The starting design is an antibody Fv set against the ribonuclease P protein component from Leadbetterella byssophila. Its heavy chain (HC) and light chain (LC) are each numbered sequentially, and residues without a chain label belong to the target.

Target: MPNSLPATERLKSLKLIQKLFNRNNPSVSAYPLRAVIYRESSSEEPQYPQILITVSKRNFKKAVDRNHIKRQIREAYRMSKIQFPGNVILAFIYLSKDLPQKGQIKHLMPILLNKIKSV

Starting design: VH: EVQLVESGGGLVQPGGSLRLSCAASGFTGDIPLSHWVRQAPGKGLEWVASIWTDDGSTYYADSVKGRFTISADTSKNTAYLQMNSLRAEDTAVYYCARGSKRVDVLYMDYWGQGTLVTVSS VL: DIQMTQSPSSLSASVGDRVTITCRASQSISNLLAWYQQKPGKAPKLLIYSASTLQSGVPSRFSGSRSGTDFTLTISSLQPEDFATYYCQQNYLQVRTFGQGTKVEIK

This is the structural model for those sequences.
């Protein structure tokens, strides 16, 4: 179903995680959300990307707060996700030191995905 | 009122070091991306370095890699540029810049006034 | 790294003229390009971001467009306050690059 988030869409490869964060990759934002984008291959059939979600321990000391934010991002992504040509790897990053306002992430995720699509 | 104020520029001999500071005030919330951009006399703009203060990731122009280090102290809302092994071609006005929530945090909406660094014998 | 090739290096124009400045990226950068204006002795000022979106407070005579890797800044009717140097900048990679600048002078 288009609104699921199966294991194949959750980024687990250490090699791919390193390529995402250890290289000079494009980034887009819809504050307080940021996405770092890595395209592994050239144009191919549309497919859903593999994703990773991060919330800084520097900004949020309590794990419960970080997990709440991650859950909101994951849910917003799951409800709004779109396919991209080829193998696309995404990191979603929460930039703010403040907890998200009600509905904020849900509103911003489609905007952010549209910016990613143009990359 | 949003302000970025650079300091620490001056005259230094080749091979010397300087540390630039960029104090930010008046921002609502913390924008976790800061930049340094320089401009040699009569020349164009050259991006130098950026730092994401949320995860500490840094990026440098090839012309300064290994010699310059960007850092930040989020408790003071201040970014720094440590410049070592300075060369005559590093002579420039150094600007700090940041994005805003209203535009996009990636673009340089706010700029300081610049601080002059002169590297000369 | 991505090279940004800006043309012309300088131009002379009269008040009321239509002015076009171009910037070419050495690879695809999507629409992740900004235009800055700089007057002598001053810091740059953001005019346009995301290739075509005007920054708040920028007059509507400024516009930006994209065709592939070619980007254009247009001033539809040049005003006295528009004599300045203009720079493009790619925001596609974290390692940013500026074009070399275009100086717009009074004819």
């Amino acid at each position: 179903m288009p609104n699921s988030l199966p294991a194949t869409e959750r980024l687990k490869s250490l090699k791919l995680i390193q390529k995402l964060f250890n290289r000079n990759n494009p980034s887009v934002s819809a504050y307080p959300l940021r996405a770092v984008i890595y395209r592994e291959s050239s144009s191919e059939e549309p497919q859903y990307p593999q994703i990773l979600i991060t919330v800084s321990k520097r900004n949020f000391k309590k794990a419960v707060d970080r997990n709440h934010i991650k859950r909101q991002i994951r849910e917003a992504y799951r409800m709004s996700k779109i396919q991209f040509p080829g193998n696309v790897i995404l990191a979603f990053i929460y930039l703010s030191k403040d907890l998200p306002q009600k509905g904020q992430i849900k509103h911003l995720m489609p905007i952010l995905l549209n910016k990613i699509k143009s990359v | 009122e949003v302000q970025l104020v650079e300091s620490g520029g001056g005259l230094v001999q080749p091979g010397g070091s300087l540390r630039l500071s960029c104090a930010a005030s008046g921002f609502t919330g913390d924008i976790p991306l800061s930049h340094w951009v320089r401009q040699a006399p009569g020349k164009g703009l050259e991006w130098v370095a950026s730092i994401w203060t949320d995860d500490g990731s840094t990026y440098y122009a090839d012309s300064v890699k290994g010699r310059f280090t960007i850092s930040a102290d989020t408790s003071k809302n201040t970014a720094y540029l440590q410049m070592n092994s300075l060369r005559a071609e590093d002579t420039a006005v150094y600007y700090c810049a940041r994005g805003s929530k209203r535009v996009d945090v990636l673009y340089m909406d706010y700029w300081g006034q610049g601080t002059l660094v002169t590297v000369s014998s | 790294d991505i090279q940004m090739t800006q043309s012309p290096s300088s131009l002379s124009a009269s008040v009321g003229d239509r002015v076009t400045i171009t910037c070419r990226a050495s690879q695809s950068i999507s629409n992740l390009l900004a235009w800055y204006q700089q007057k002598p002795g001053k810091a740059p000022k953001l005019l346009i971001y995301s290739a075509s979106t005007l920054q708040s407070g920028v007059p509507s005579r400024f516009s930006g467009s994209r065709s592939g890797t070619d980007f254009t800044l247009t001033i539809s009717s040049l005003q006295p306050e528009d004599f300045a140097t203009y720079y493009c900048q790619q925001n596609y990679l974290q390692v940013r690059t500026f074009g070399q600048g275009t100086k717009v002078e009074i004819k």

CDR-H3 lies along the target strand S27 to S29 and the adjoining Y31, with HC D104 forming a salt bridge to K115 on a helix. CDR-H2 meets R34, S56, R58 and L95, while CDR-L3 rests against the loop around N24. All structures and effects on binding here are computed predictions, not measurements.

The first variant, HC P32→I / LC L93→F, ranks far lower than the start. The proline in CDR-H1 originally packs on L95, and the CDR-L3 leucine on N24. No reliable pose emerges, so the contacts cannot say whether the lost proline rigidity or the added bulk matters.

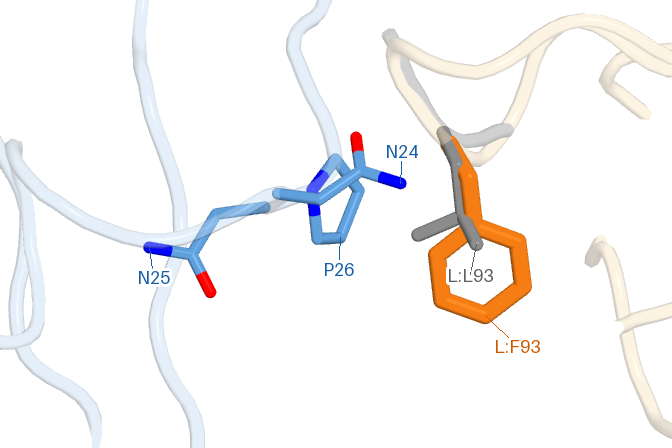
LC L93→F laid onto the earlier pose near N24, N25 and P26, with the old side chain gray, the new one orange and target residues blue. The close-ups each come from a single predicted structure, whose polar contacts are dashed; the discussion ignores those that don't recur across predictions.

HC D30→Q / LC L93→F also ranks far lower. HC position 30 trades its packing on K97 for a backbone hydrogen bond to Y31, and the pose shifts, though the phenylalanine still touches N24. As the replacement common to both variants, LC L93→F is a suspect, but it is never tested alone.

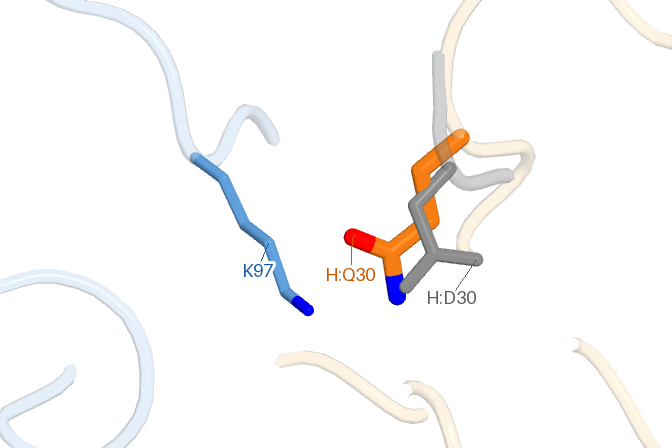
HC D30→Q beside K97.

With HC V105→L / HC L106→E, the design ranks higher and becomes the running best. In CDR-H3, the new leucine keeps the valine's contact with Y31, adds packing on S29 and hydrogen-bonds to that serine through its backbone. The glutamate gives up the old leucine's contact with V28 but hydrogen-bonds to S27, while HC D104 loses its bond to S29. A polar side chain plausibly suits this serine-bearing strand, although the two replacements share the credit.

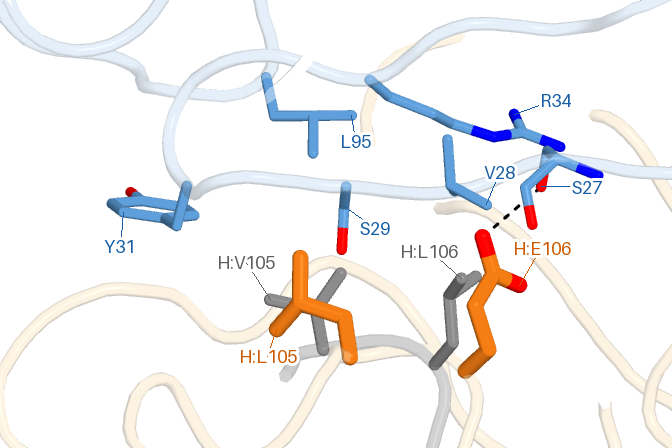
HC L106→E and HC V105→L with S27, V28, S29, Y31 and R34.

HC T53→A / HC D104→Y ranks far below that design. The alanine makes a backbone hydrogen bond to R58, which the threonine only grazes in the running best. The tyrosine's backbone bonds to S29, but the aspartate's salt bridge with K115 is gone, and that lost charge pair is a likely cost.

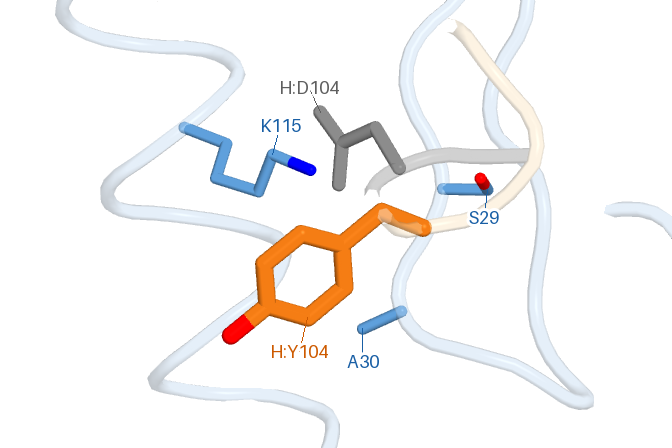
HC D104→Y with S29, A30 and K115.

Next comes HC D54→Y / HC K101→P, which ranks higher and is carried forward as the running best. In CDR-H2, the tyrosine retains the aspartate's backbone bond to S56 and contact with L95, then adds packing on I93 and a hydrogen bond to R34. Its ring suits the hydrophobic pair, and its hydroxyl offers the arginine a partner. The proline packs on Y31 just as the lysine does. It may also help by stiffening CDR-H3 or removing a positive charge near a basic target.

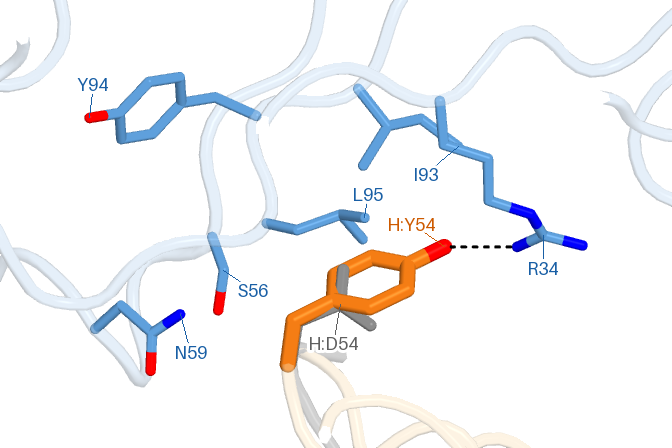
HC D54→Y among R34, S56, I93 and L95.

LC Y92→R / LC Q94→D ranks much lower. The arginine keeps the tyrosine's packing on P26 and adds a bond between its backbone and that of S27. The glutamine in the running best hydrogen-bonds to N24, N25, S27 and R34, whereas the shorter aspartate holds only S27 and R34, the latter by a salt bridge. HC E106 also loses its bond to S27. A new charge pair apparently does not make up for the thinner network.

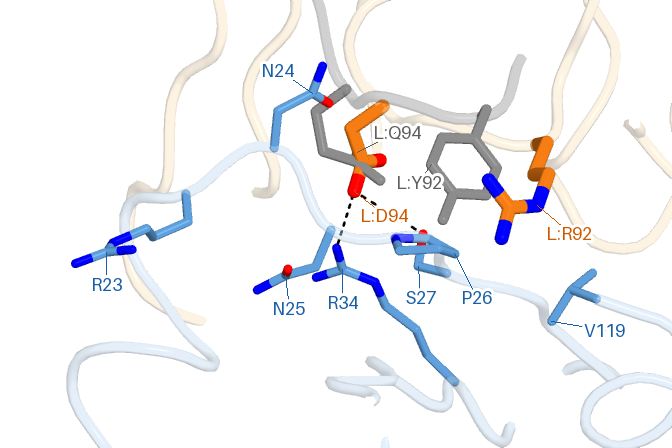
LC Q94→D and LC Y92→R with N24, N25, P26, S27 and R34.

For HC D104→E / LC Q94→Y, the rank is far lower too. The original residues supply the K115 salt bridge and the hydrogen bonds around N24, and the variant has no dependable pose to compare. Glutamate preserves the charge, so its extra length, the bulky tyrosine or both could be responsible.

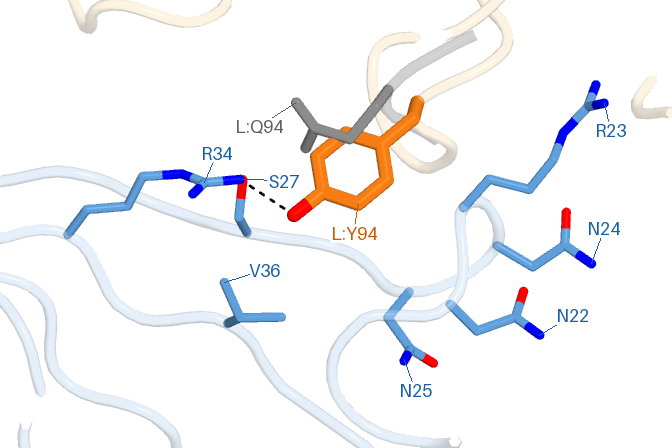
LC Q94→Y near N24, N25, S27 and R34.

HC Y54→F / LC Y92→R ranks lower than the running best. The phenylalanine packs along T54, V55 and S56 as well as I93 and L95, but loses the hydrogen bonds to R34 and S56. The arginine keeps P26 and adds V119. Broader packing may not replace the tyrosine hydroxyl, though the arginine could contribute to the drop.

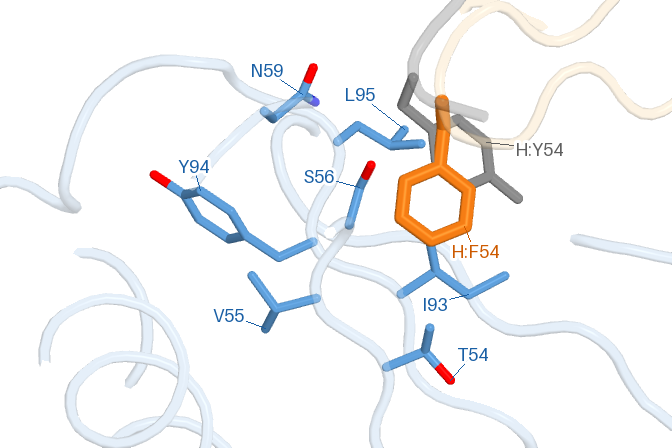
HC Y54→F with T54, V55, S56, I93 and L95.

The pairing HC D104→S / LC Q94→D ranks far lower. Serine has no charge to offer K115, and aspartate has less reach than the glutamine that links N25, S27 and R34. Without a trustworthy pose, these remain chemical guesses.

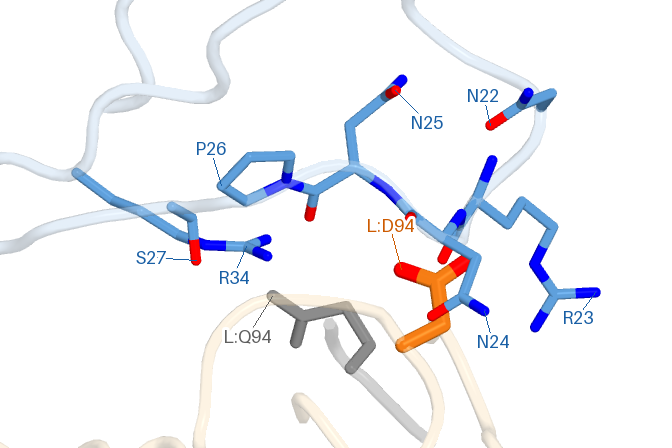
LC Q94→D laid onto the earlier pose near N24, N25, S27 and R34.

HC Y54→N / LC Y92→W lands far lower in rank as well. Asparagine lacks the ring that covers I93 and L95, and tryptophan puts a larger one where tyrosine meets P26. The predicted placement is too uncertain to show what either does.

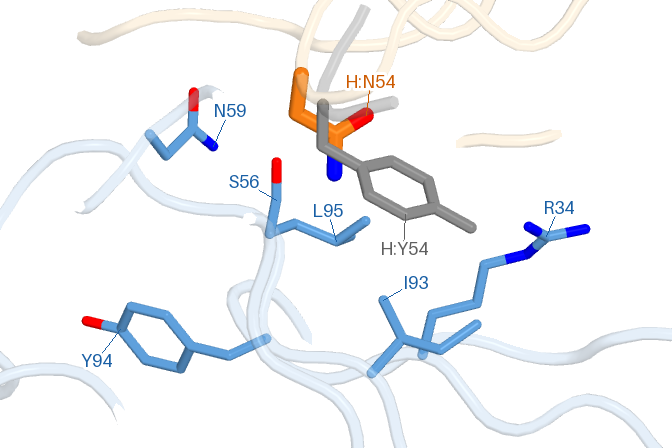
HC Y54→N laid onto the earlier pose near R34, S56, I93 and L95.

With HC Y54→F / HC E106→D, the design ranks far lower. The phenylalanine packs broadly and keeps the backbone bond to S56 this time, but again makes no bond to R34. The glutamate bonds to both S27 and S29, while the aspartate keeps S29 and swaps S27 for a salt bridge with R34. The drop is larger than with the earlier phenylalanine variant, suggesting that the glutamate's reach matters.

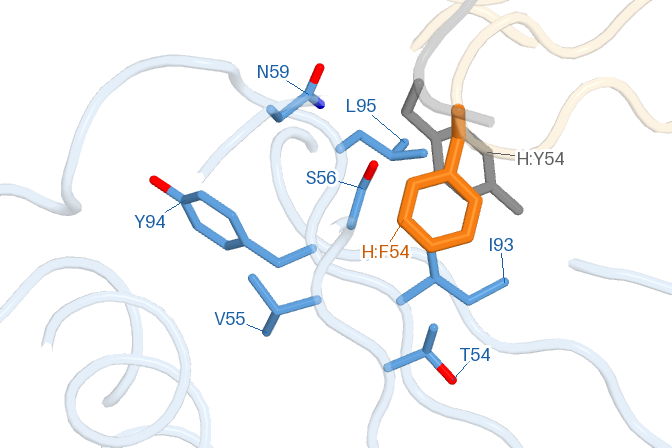
HC Y54→F beside S56, I93 and L95.

HC D104→I / LC Y92→L ranks much lower. It removes the charge facing K115 and the aromatic ring on P26. No clear pose results, leaving the cause unresolved.

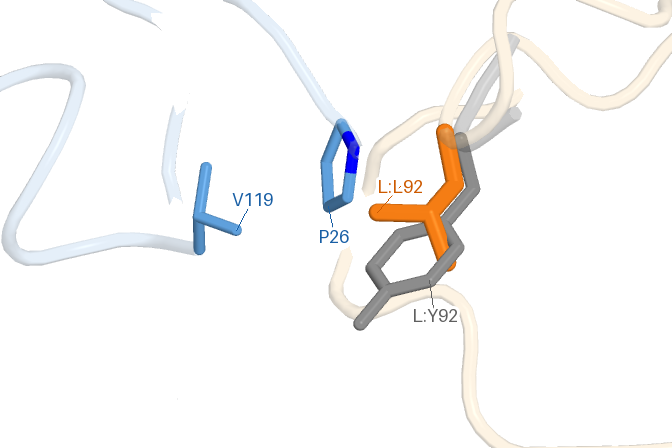
LC Y92→L laid onto the earlier pose near P26 and V119.

A lower rank follows from HC Y54→W / LC S30→N. The tryptophan still covers I93 and L95 and also touches T54 and S56, but loses both of the tyrosine's hydrogen bonds. In CDR-L1, the asparagine keeps the serine's bond to the S118 backbone and adds one to that of V119. As with phenylalanine, the missing bond to R34 may be the cost.

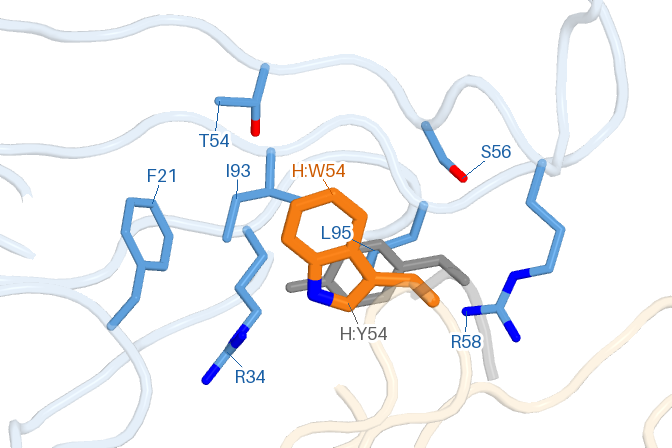
HC Y54→W with R34, T54, S56, I93 and L95.

HC D30→E / HC S57→E ranks about level with the running best, which stays in place. At HC position 30, either acid packs on K97. At HC position 57 in CDR-H2, glutamate forms a salt bridge with R34 where serine has no consistent contact. The contacts do not explain why this brings no gain.

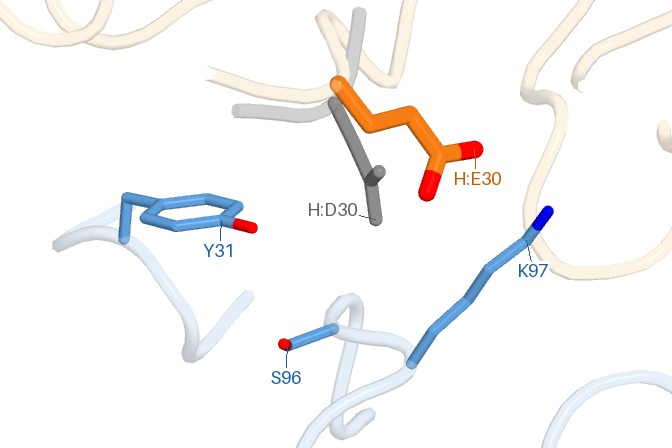
HC D30→E with Y31, S96 and K97.

The best design overall carries HC D54→Y / HC K101→P / HC V105→L / HC L106→E and an unchanged LC. It ranks far higher than the start, with a confidently predicted interface.

Final design: VH: EVQLVESGGGLVQPGGSLRLSCAASGFTGDIPLSHWVRQAPGKGLEWVASIWTYDGSTYYADSVKGRFTISADTSKNTAYLQMNSLRAEDTAVYYCARGSPRVDLEYMDYWGQGTLVTVSS VL: DIQMTQSPSSLSASVGDRVTITCRASQSISNLLAWYQQKPGKAPKLLIYSASTLQSGVPSRFSGSRSGTDFTLTISSLQPEDFATYYCQQNYLQVRTFGQGTKVEIK

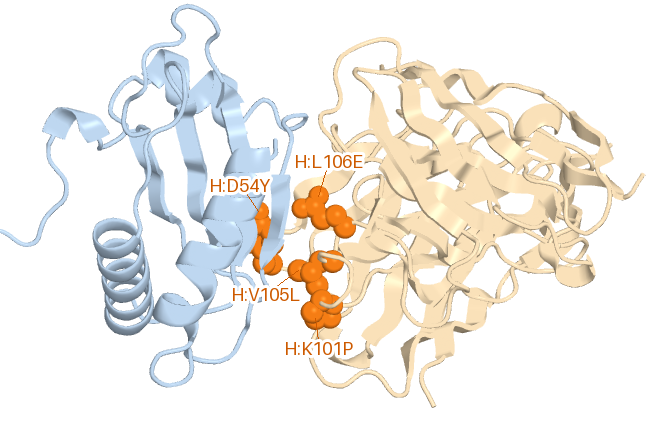
The whole final complex, with the target pale blue, the binder pale orange and side chains that differ from the start as orange spheres.

Because every replacement comes with a partner, the preferences at single positions are inferences. The predictions favor tyrosine at HC 54, where it both covers I93 and L95 and bonds to R34. In CDR-H3, they favor proline at HC 101 and leucine at HC 105 against Y31, aspartate at HC 104 opposite K115, and glutamate at HC 106 spanning S27 and S29. In CDR-L3, they favor keeping LC Y92 on P26, LC L93 on N24 and LC Q94 in its web of hydrogen bonds.

They argue against swapping HC Y54 for another ring, replacing HC D104, shortening HC E106 or LC Q94, and enlarging LC L93. Extra salt bridges to R34 bring no predicted benefit in the variants that make them. This surface seems to reward side chains long enough to join several of its polar groups, backed by packing on its hydrophobic patches.